Our target was pullulanase secretion protein PulL, from the Klebsiella/Raoultella group.

Here is its sequence, possibly a single domain: MNKINASPQAMLIVRLAAAQAPLHWQLFAPGEPHHEASGRWPTDDASPFPALAEQYPAWVLIPASDCAFHSLTLPAGLRKPPLQVAPFLLEEQLADDVEATHFALLHRQQAQCEIVAVQRQKMRDWLARCESLSLQPLALTPDVLALPWQPPAWSAVAGGRAVADPPPAVGRHGGGKTSG

And here is the starting antibody Fv, numbered sequentially along each chain: VH: EVQLQQSGPELVQPGASVKISCKTSGYTFTGHHMHWVKQSHGKSLEWIGGIYPNSGSTSYKQSFKDKATLTVDKSSSTAYMELNSLTSEDSAVYYCATISPRYWGQGTLVTVSA VL: DILLTQSPAILSVSPGERVSFSCRASQSVNFLFHWFQQRINGSPRLLIEYTDFRASGIPSRFSGSGSGTDFTLTINSVESEDIADYYCQQYHGRILTFGSGTKLEIK

Folding the sequences together gives this model.
């Protein structure tokens, strides 16, 4: 296997904004108390972002305003995975049809589940945005869930693999000089 | 609409080189990798390599590093693949493809005959 | 490098049957995982993107599922125009990997 960015200490944190607004990015170096670089994309100025996007894996933050958060209790004796039953259990609470909704498991403790729901079209658009930017996303996570933790944040909203473990380290928030 | 238009079929002698073009339209050429894929008759798809037009950065499958050379012309939104030192084993259809790769060219048949 | 193994190499089914295509990755893969259809003399055509999103214009009889190392493409009622080769594909670290393909035949 070819290790992509074999150093687990460095990654991008990419905050996708609503609609067509520029994204915000930062390079996170877990062995450093400050992030190394940050900025916006697109920008009129020269930017290292296109090269960094190819080089480093990314934790992608999506707007929590586009997410619906649900707590539910699984029925006793149910042996199906939570995400197989959550659409049925939540159907009457959803703004859209179940088929137009993407669900992800944020957390489970026994029968208690924390579920996030997002329009499937928004999920697809975010995945397409990541693809067009040559990002290597590790997870897509609602941005409000990242506030108490420094990246990498756990849990994903995308159809990719969810990160269940809490982040390994806590550094300074917004350290270092920013351009802007 | 996104379009990838490849150059026409090539009939070439062993030992020659060929350069295949892939002219694009309908998307931001510099913002997406261009990939090249080989398909020998009756065989599966085999990735050759990719190029990021913004930087010119290339990646190649190891078996193609000495066979293929990928380039771009940003001003014409055109990608190129040159295959050198052709043998009968290089006879195949070659595709360009982009956006991971959602969009594919029509293919270019290369026939190497003695 | 990630190896994608498709099985079986050939599926023979009757019209109207449900059919499933299997793709196994040699290690966990991210969600940049896609399925393509290739008819005779045609270019590959995107069917399913990001594991389970149908591409534009693809009939609802096609669906995808999976995670980690195991992925499935399903046609819930096969039609004659579905005769084709089917490929899974992963994009990771600027490297594309294709599965070996599964040929669908109609009995």
């Amino acid at each position: 296997m070819n290790k992509i960015n074999a150093s687990p200490q460095a990654m991008l944190i990419v905050r996708l904004a609503a609609a067509q607004a520029p994204l915000h990015w930062q390079l996170f170096a877990p062995g450093e108390p400050h992030h190394e670089a940050s900025g916006r994309w697109p920008t009129d100025d020269a930017s290292p972002f296109p090269a960094l996007a190819e080089q480093y894996p990314a934790w992608v933050l999506i707007p929590a305003s586009d997410c619906a958060f649900h707590s539910l209790t699984l029925p006793a004796g149910l042996r199906k995975p939570p995400l197989q039953v959550a659409p049925f259990l939540l159907e009457e609470q959803l703004a859209d049809d179940v088929e137009a909704t993407h669900f992800a498991l944020l957390h489970r403790q026994q029968a208690q589940c924390e579920i996030v729901a997002v329009q499937r079209q928004k999920m697809r658009d975010w995945l397409a945005r990541c693809e067009s930017l040559s990002l290597q996303p590790l997870a897509l996570t609602p941005d409000v869930l990242a506030l108490p933790w420094q990246p990498p944040a756990w849990s994903a909203v995308a159809g990719g693999r969810a990160v269940a473990d809490p982040p390994p380290a806590v550094g300074r928030h917004g350290g270092g000089k920013t351009s802007g | 609409e996104v379009q990838l238009q490849q150059s026409g079929p090539e009939l070439v002698q062993p030992g020659a080189s060929v350069k295949i073009s892939c002219k694009t339209s309908g998307y931001t050429f510099t913002g997406h990798h261009m990939h090249w894929v080989k398909q020998s008759h009756g065989k599966s798809l085999e990735w050759i390599g990719g190029i990021y037009p913004n930087s010119g950065s290339t990646s190649y499958k190891q078996s193609f590093k000495d066979k293929a050379t990928l380039t771009v012309d940003k001003s014409s939104s055109t990608a190129y693949m040159e295959l050198n030192s052709l043998t009968s084993e290089d006879s195949a259809v070659y595709y360009c493809a982009t956006i991971s790769p959602r969009y594919w060219g029509q293919g270019t048949l290369v026939t190497v005959s003695a | 490098d990630i190896l994608l193994t498709q099985s079986p190499a050939i599926l023979s089914v009757s019209p109207g049957e449900r059919v499933s295509f299997s793709c196994r990755a040699s290690q966990s893969v991210n969600f940049l995982f896609h399925w393509f259809q290739q008819r005779i003399n045609g270019s590959p055509r995107l069917l399913i993107e990001y594991t389970d999103f149908r591409a534009s214009g693809i009939p609802s009889r096609f669906s995808g599922s999976g995670s980690g190392t195991d992925f499935t493409l399903t046609i819930n009622s096969v039609e004659s125009e579905d005769i084709a080769d089917y490929y899974c594909q992963q994009y990771h670290g600027r490297i594309l990997t294709f599965g070996s393909g599964t040929k669908l035949e109609i009995k």

Every structure and binding effect I describe was predicted by computer, not measured at the bench.

## Mutant 1: three loops

We began with heavy-chain S to T at position 57, heavy-chain I to L at position 99, and light-chain G to R at position 93. Against the parent, our starting antibody, the predicted binding call was a large loss.

Heavy-chain S57 had grazed target E54, heavy-chain I99 had no lasting contact, and light-chain G93 had brushed target Q136. The mutant could not be placed reliably on PulL, and those slight contacts did not explain why.

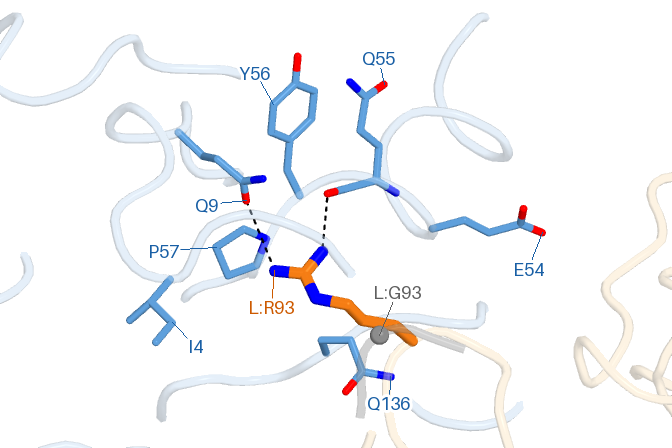
Light-chain G to R at position 93, old residue gray and new orange, with target residues including E54 and Q136 in blue. The close-ups each come from a single predicted structure, whose polar contacts are dashed; the text follows the consensus of the predictions, so the two can differ.

## Mutant 2: light-chain 50

Looking at light-chain Y to W at position 50, the modelled binding verdict was strongly unfavorable.

The tyrosine had lain against target helix residues R124, L127, A128 and E131, and hydrogen-bonded to E131. Tryptophan gave no dependable complex. It is bulkier and lacks the hydroxyl, so being aromatic was apparently not enough.

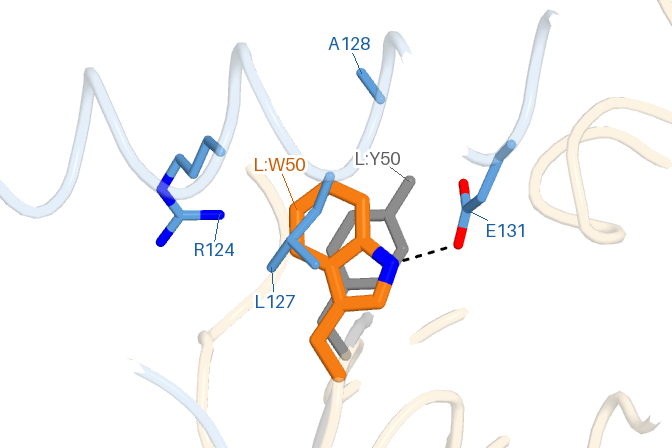
Light-chain Y to W at position 50, with target R124, L127, A128 and E131.

## Mutant 3: peripheral positions

Next came heavy-chain Y to F at position 52 and S to Q at position 57, with light-chain I to L at position 95. These replacements hurt predicted binding badly.

Heavy-chain 52 and light-chain 95 made no persistent target contact before or after, and heavy-chain 57 still skimmed target E54. Elsewhere, light-chain L32 lost its packing against target E131, suggesting an indirect effect that I could not assign to one replacement.

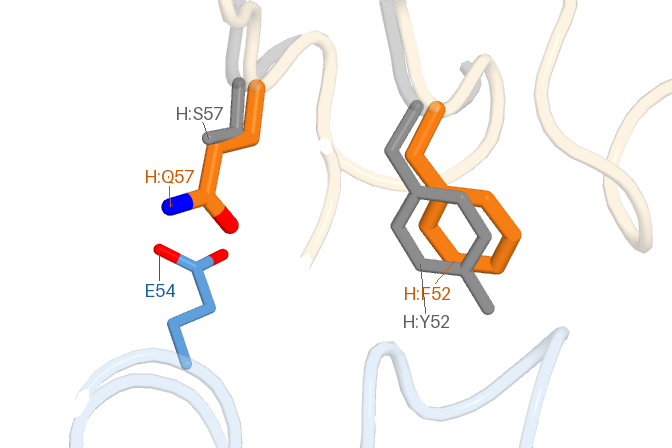
Heavy-chain Y to F at position 52 and S to Q at position 57, overlaid with target E54.

## Mutant 4: the first light-chain loop

For light-chain S to V at position 28, F to M at position 31 and L to R at position 32, the computed binding call was a large loss.

Light-chain S28 had no regular partner, but F31 had nestled against target L127, P137 and L140, and light-chain L32 against target E131. No trustworthy arrangement emerged. Removing a ring from that hydrophobic patch and adding a charge beside it may both have cost something.

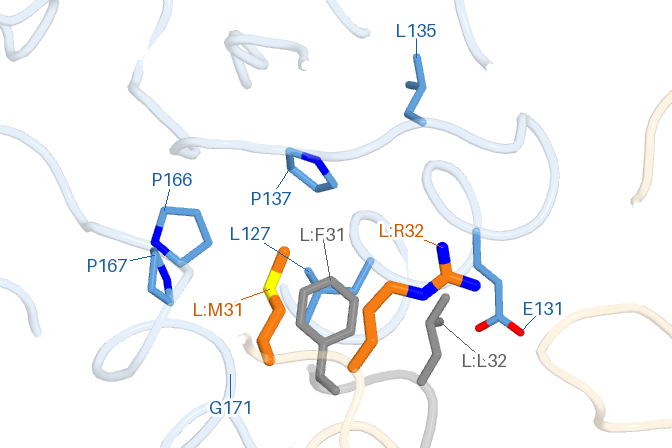
Light-chain F to M at position 31 and L to R at position 32, with target residues including L127, E131 and P137.

## Mutant 5: heavy-chain 100

Looking at heavy-chain S to T at position 100, the predicted verdict was unfavorable.

Serine had packed against target E131 and hydrogen-bonded to it. With threonine, the antibody shifted and only a glancing contact remained. Both residues carry a hydroxyl, so the extra methyl probably disturbed its placement.

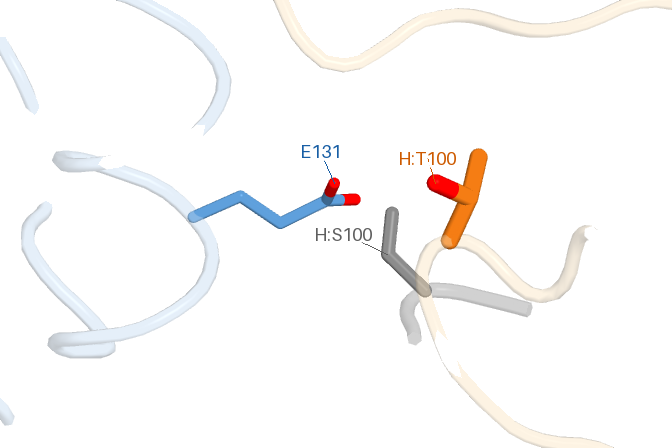
Heavy-chain S to T at position 100, overlaid with target E131.

## Mutant 6: heavy-chain 52

The heavy-chain replacement of Y to W at position 52 hurt modelled binding severely.

The tyrosine had no consistent target contact to lose, yet tryptophan left the complex uncertain. The contacts offered no explanation, though the larger ring may have lacked room.

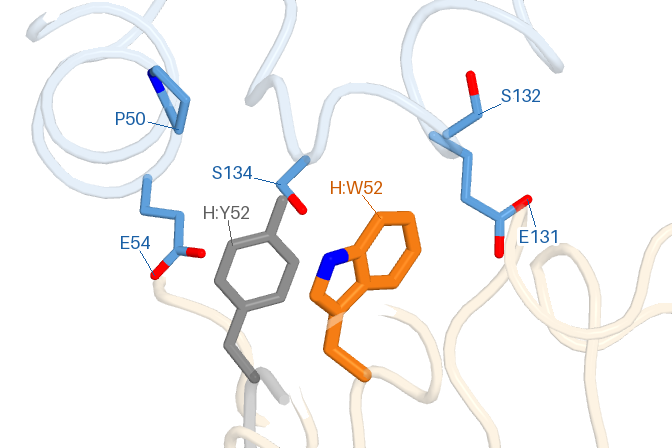
Heavy-chain Y to W at position 52, with target residues including E54, S132 and S134.

## Mutant 7: heavy-chain 57

The predicted binding call for heavy-chain S to N at position 57 was a loss.

Serine's faint contact with target E54 disappeared, and the antibody moved. So small a contact hardly accounted for the result.

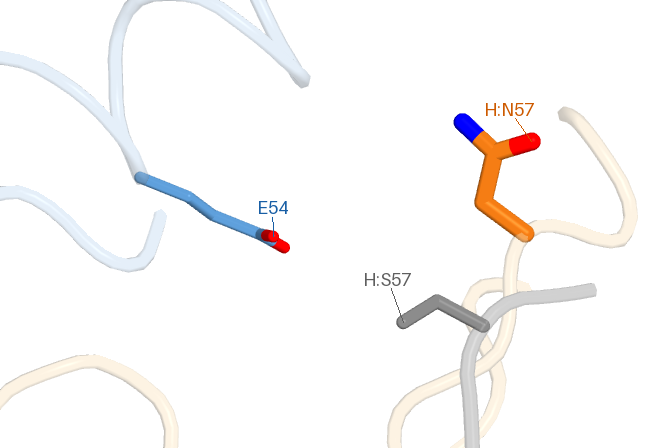
Heavy-chain S to N at position 57, with target E54.

## Mutant 8: light-chain 50 again

For light-chain Y to R at position 50, the computed verdict was strongly unfavorable.

You might imagine arginine pairing with target E131, but no credible complex formed. Tyrosine had also covered target R124, L127 and A128. Arginine probably sacrificed that flat packing surface while bringing a positive charge near R124.

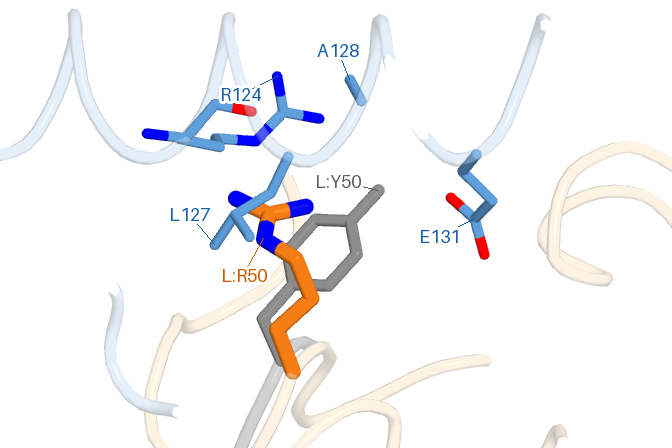
Light-chain Y to R at position 50, overlaid with target R124, L127, A128 and E131.

## Mutant 9: light-chain 93

The light-chain replacement of G to S at position 93 hurt predicted binding.

Both residues merely brushed target Q136, although the antibody repositioned. The contacts left the cause open; perhaps this loop needed glycine's small size or backbone freedom.

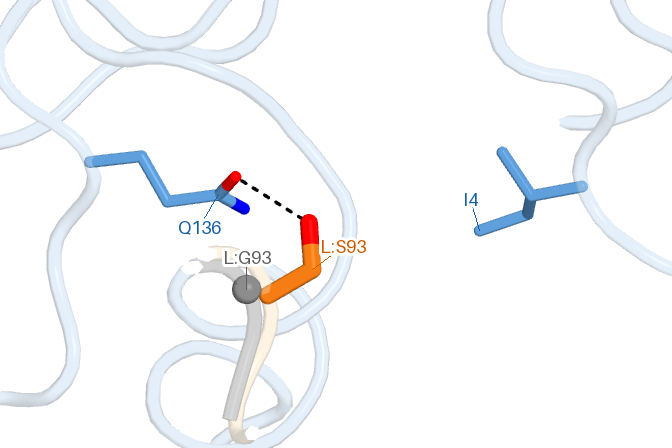
Light-chain G to S at position 93, with target I4 and Q136.

## Mutant 10: light-chain 30

The modelled binding call for light-chain N to H at position 30 was a gain.

Asparagine had scarcely reached target P137, whereas histidine rested against target L138. The antibody shifted, and light-chain H92 gained packing against target Q136. The ring plausibly gave the leucine a better surface than a small polar amide could. This mutant became the parent.

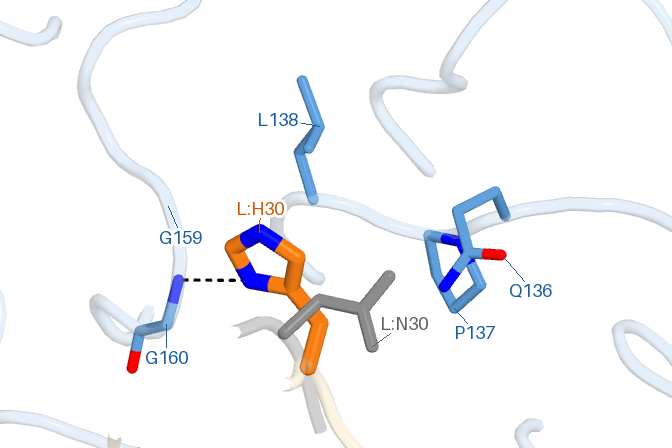
Light-chain N to H at position 30, with target residues including Q136, P137 and L138.

## Mutant 11: two light-chain loops

Looking at light-chain H to N at position 30, Y to R at position 91 and R to N at position 94, the predicted verdict was neutral.

Reverting position 30 gave up its packing with target L138. Light-chain F31 also lost target L138 and A139, and light-chain L32 lost target E131. However, where light-chain Y91 had made only faint contacts, R91 packed against target E131 and hydrogen-bonded to S134. Light-chain N94 still lay against target E54, trading the salt bridge for hydrogen bonds to E54 and S134. Gains and losses seemed to cancel, and the parent stayed.

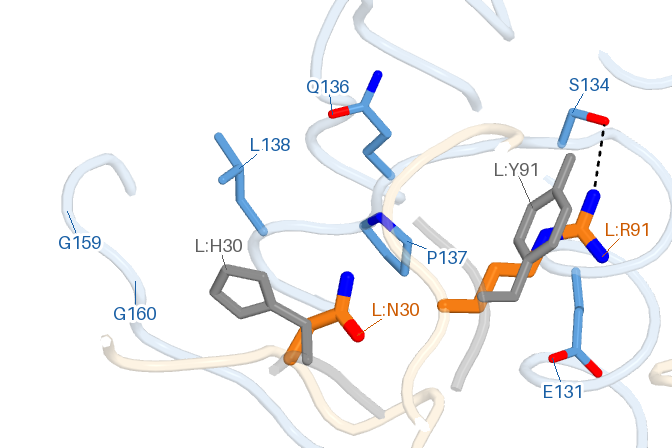
Light-chain H to N at position 30 and Y to R at position 91, with target residues including E131, S134 and L138.

## Mutant 12: light-chain 94

The light-chain replacement of R to E at position 94 hurt computed binding badly.

Arginine had packed against target E54 and formed a salt bridge with it. Glutamate put two negative charges together, and repulsion was the likely problem. As the antibody moved, light-chain F31 lost target L138. New packing of heavy-chain S100 against target E131, and light-chain H30 against target P137, did not compensate.

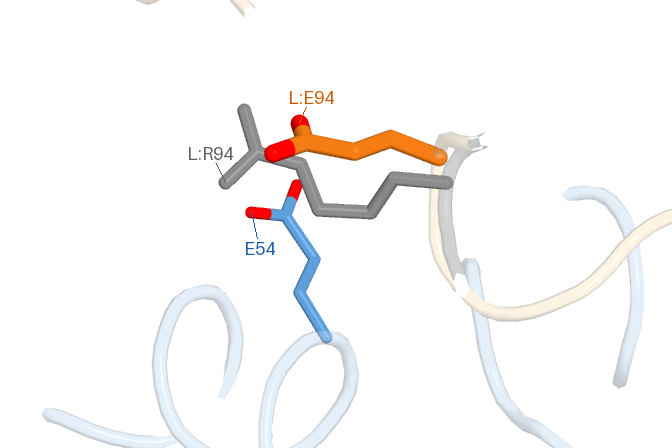
Light-chain R to E at position 94, with target E54.

## Mutant 13: facing the helix

For light-chain L to P at position 32, Y to E at position 50 and F to I at position 53, the predicted binding call was a large loss.

The leucine had contacted target E131 and P137, the tyrosine had spanned the helix from R124 to E131, and the phenylalanine had covered R120, M123 and R124. The mutant found no convincing placement. Losing two rings, adding an acid near target E131 and constraining a loop with proline could each have contributed.

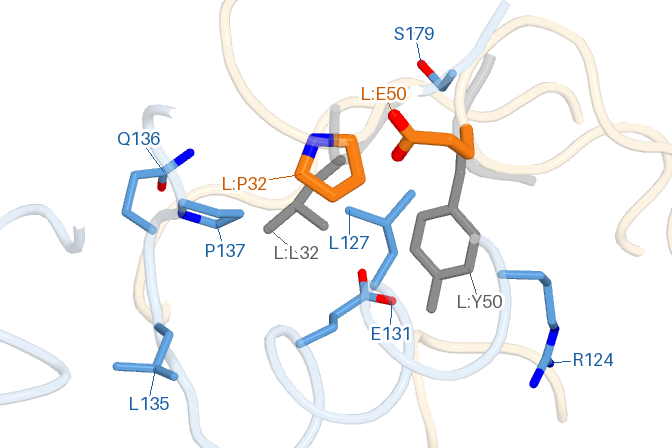
Light-chain Y to E at position 50 and L to P at position 32, overlaid with target residues including R124, E131 and P137.

## Mutant 14: light-chain 91

Looking at light-chain Y to R at position 91 alone, the modelled verdict was favorable.

Tyrosine had only skimmed target E131, S134 and Q136. In a shifted complex, arginine packed against S134, hydrogen-bonded to the backbone of L135, and made a backbone hydrogen bond with Q136. Its reach and hydrogen-bond donors probably suited this target loop, a benefit the other replacements in mutant 11 may have masked. The new parent carried light-chain H30 and R91.

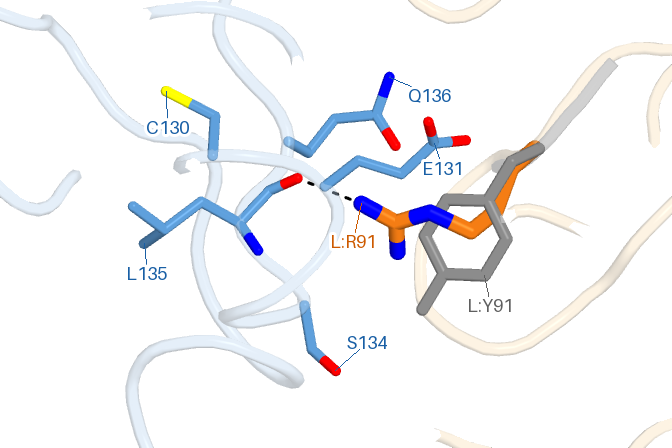
Light-chain Y to R at position 91, with target residues including S134, L135 and Q136.

## Mutant 15: light-chain 32

The light-chain replacement of L to K at position 32 hurt predicted binding severely.

Leucine had sat against target E131 and P137; lysine yielded no reliable complex. Despite the neighboring glutamate, this site seemed to prefer nonpolar packing to a positive charge, consistent with the arginine in mutant 4.

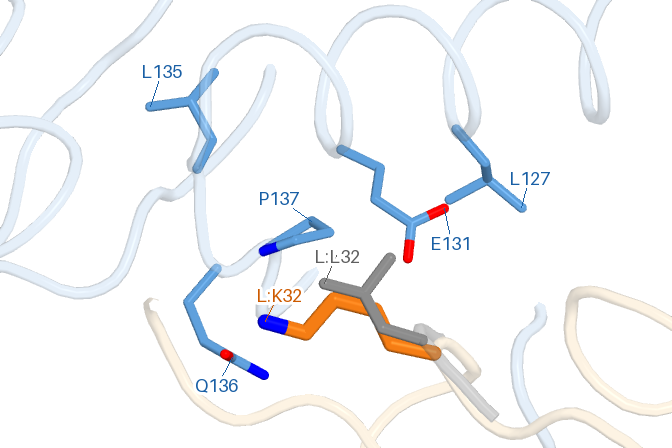
Light-chain L to K at position 32, overlaid with target residues including L127, E131 and P137.

## Mutant 16: both chains

For heavy-chain Y to N at position 52, with light-chain H to L at position 30 and L to F at position 32, the computed binding call was a gain.

Light-chain F32 kept the contacts with target E131 and P137 and added C130. Light-chain L30 retained target L138, and heavy-chain N52 newly grazed target E54. As the antibody shifted, light-chain R91 gained packing against target E131, while heavy-chain S100 lost its hydrogen bond there and light-chain G93 lost a backbone hydrogen bond with target Q136. Fuller hydrophobic packing may have outweighed those losses, but no replacement was tested alone. All three were kept.

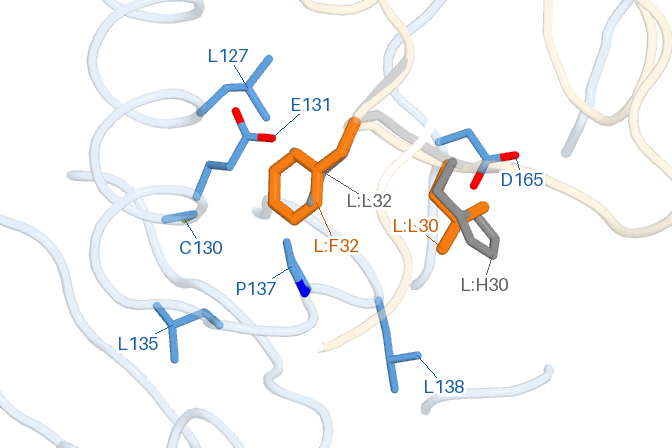
Light-chain L to F at position 32 and H to L at position 30, overlaid with target residues including C130, E131, P137 and L138.

## What the predictions favored

Mutant 16 was the best overall, predicted to bind far better than the start. It carried heavy-chain N52 and light-chain L30, F32 and R91.

Here is its sequence: VH: EVQLQQSGPELVQPGASVKISCKTSGYTFTGHHMHWVKQSHGKSLEWIGGINPNSGSTSYKQSFKDKATLTVDKSSSTAYMELNSLTSEDSAVYYCATISPRYWGQGTLVTVSA VL: DILLTQSPAILSVSPGERVSFSCRASQSVLFFFHWFQQRINGSPRLLIEYTDFRASGIPSRFSGSGSGTDFTLTINSVESEDIADYYCQQRHGRILTFGSGTKLEIK

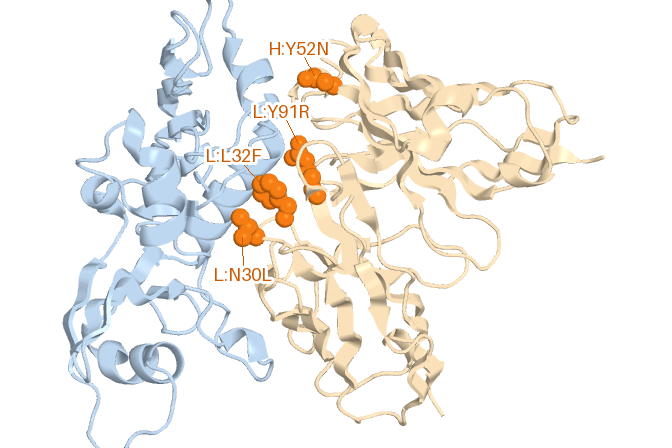
The whole final complex, with PulL pale blue, the antibody pale orange and side chains differing from the start as orange spheres.

So what did PulL want? Along its helix, the predictions favored aromatic packing with well-placed polar partners. Light-chain Y50 and F53 covered the surface, light-chain Y50 and H34 hydrogen-bonded to target E131, and light-chain E49 and D52 formed salt bridges with target R124 and R120, respectively. Heavy-chain 100 did better as serine than threonine.

Around target P137 to L140, they favored a hydrophobic cluster of light-chain L30, F31 and F32. Arginine suited light-chain 91, which joined heavy-chain H33 in hydrogen-bonding to target S134, and light-chain 94, opposite target E54.

They argued against exchanging light-chain Y50, placing a positive charge at light-chain 32 or an acid at light-chain 94, and enlarging heavy-chain Y52, heavy-chain S57 or light-chain G93, however little those last three seemed to touch the target at the start.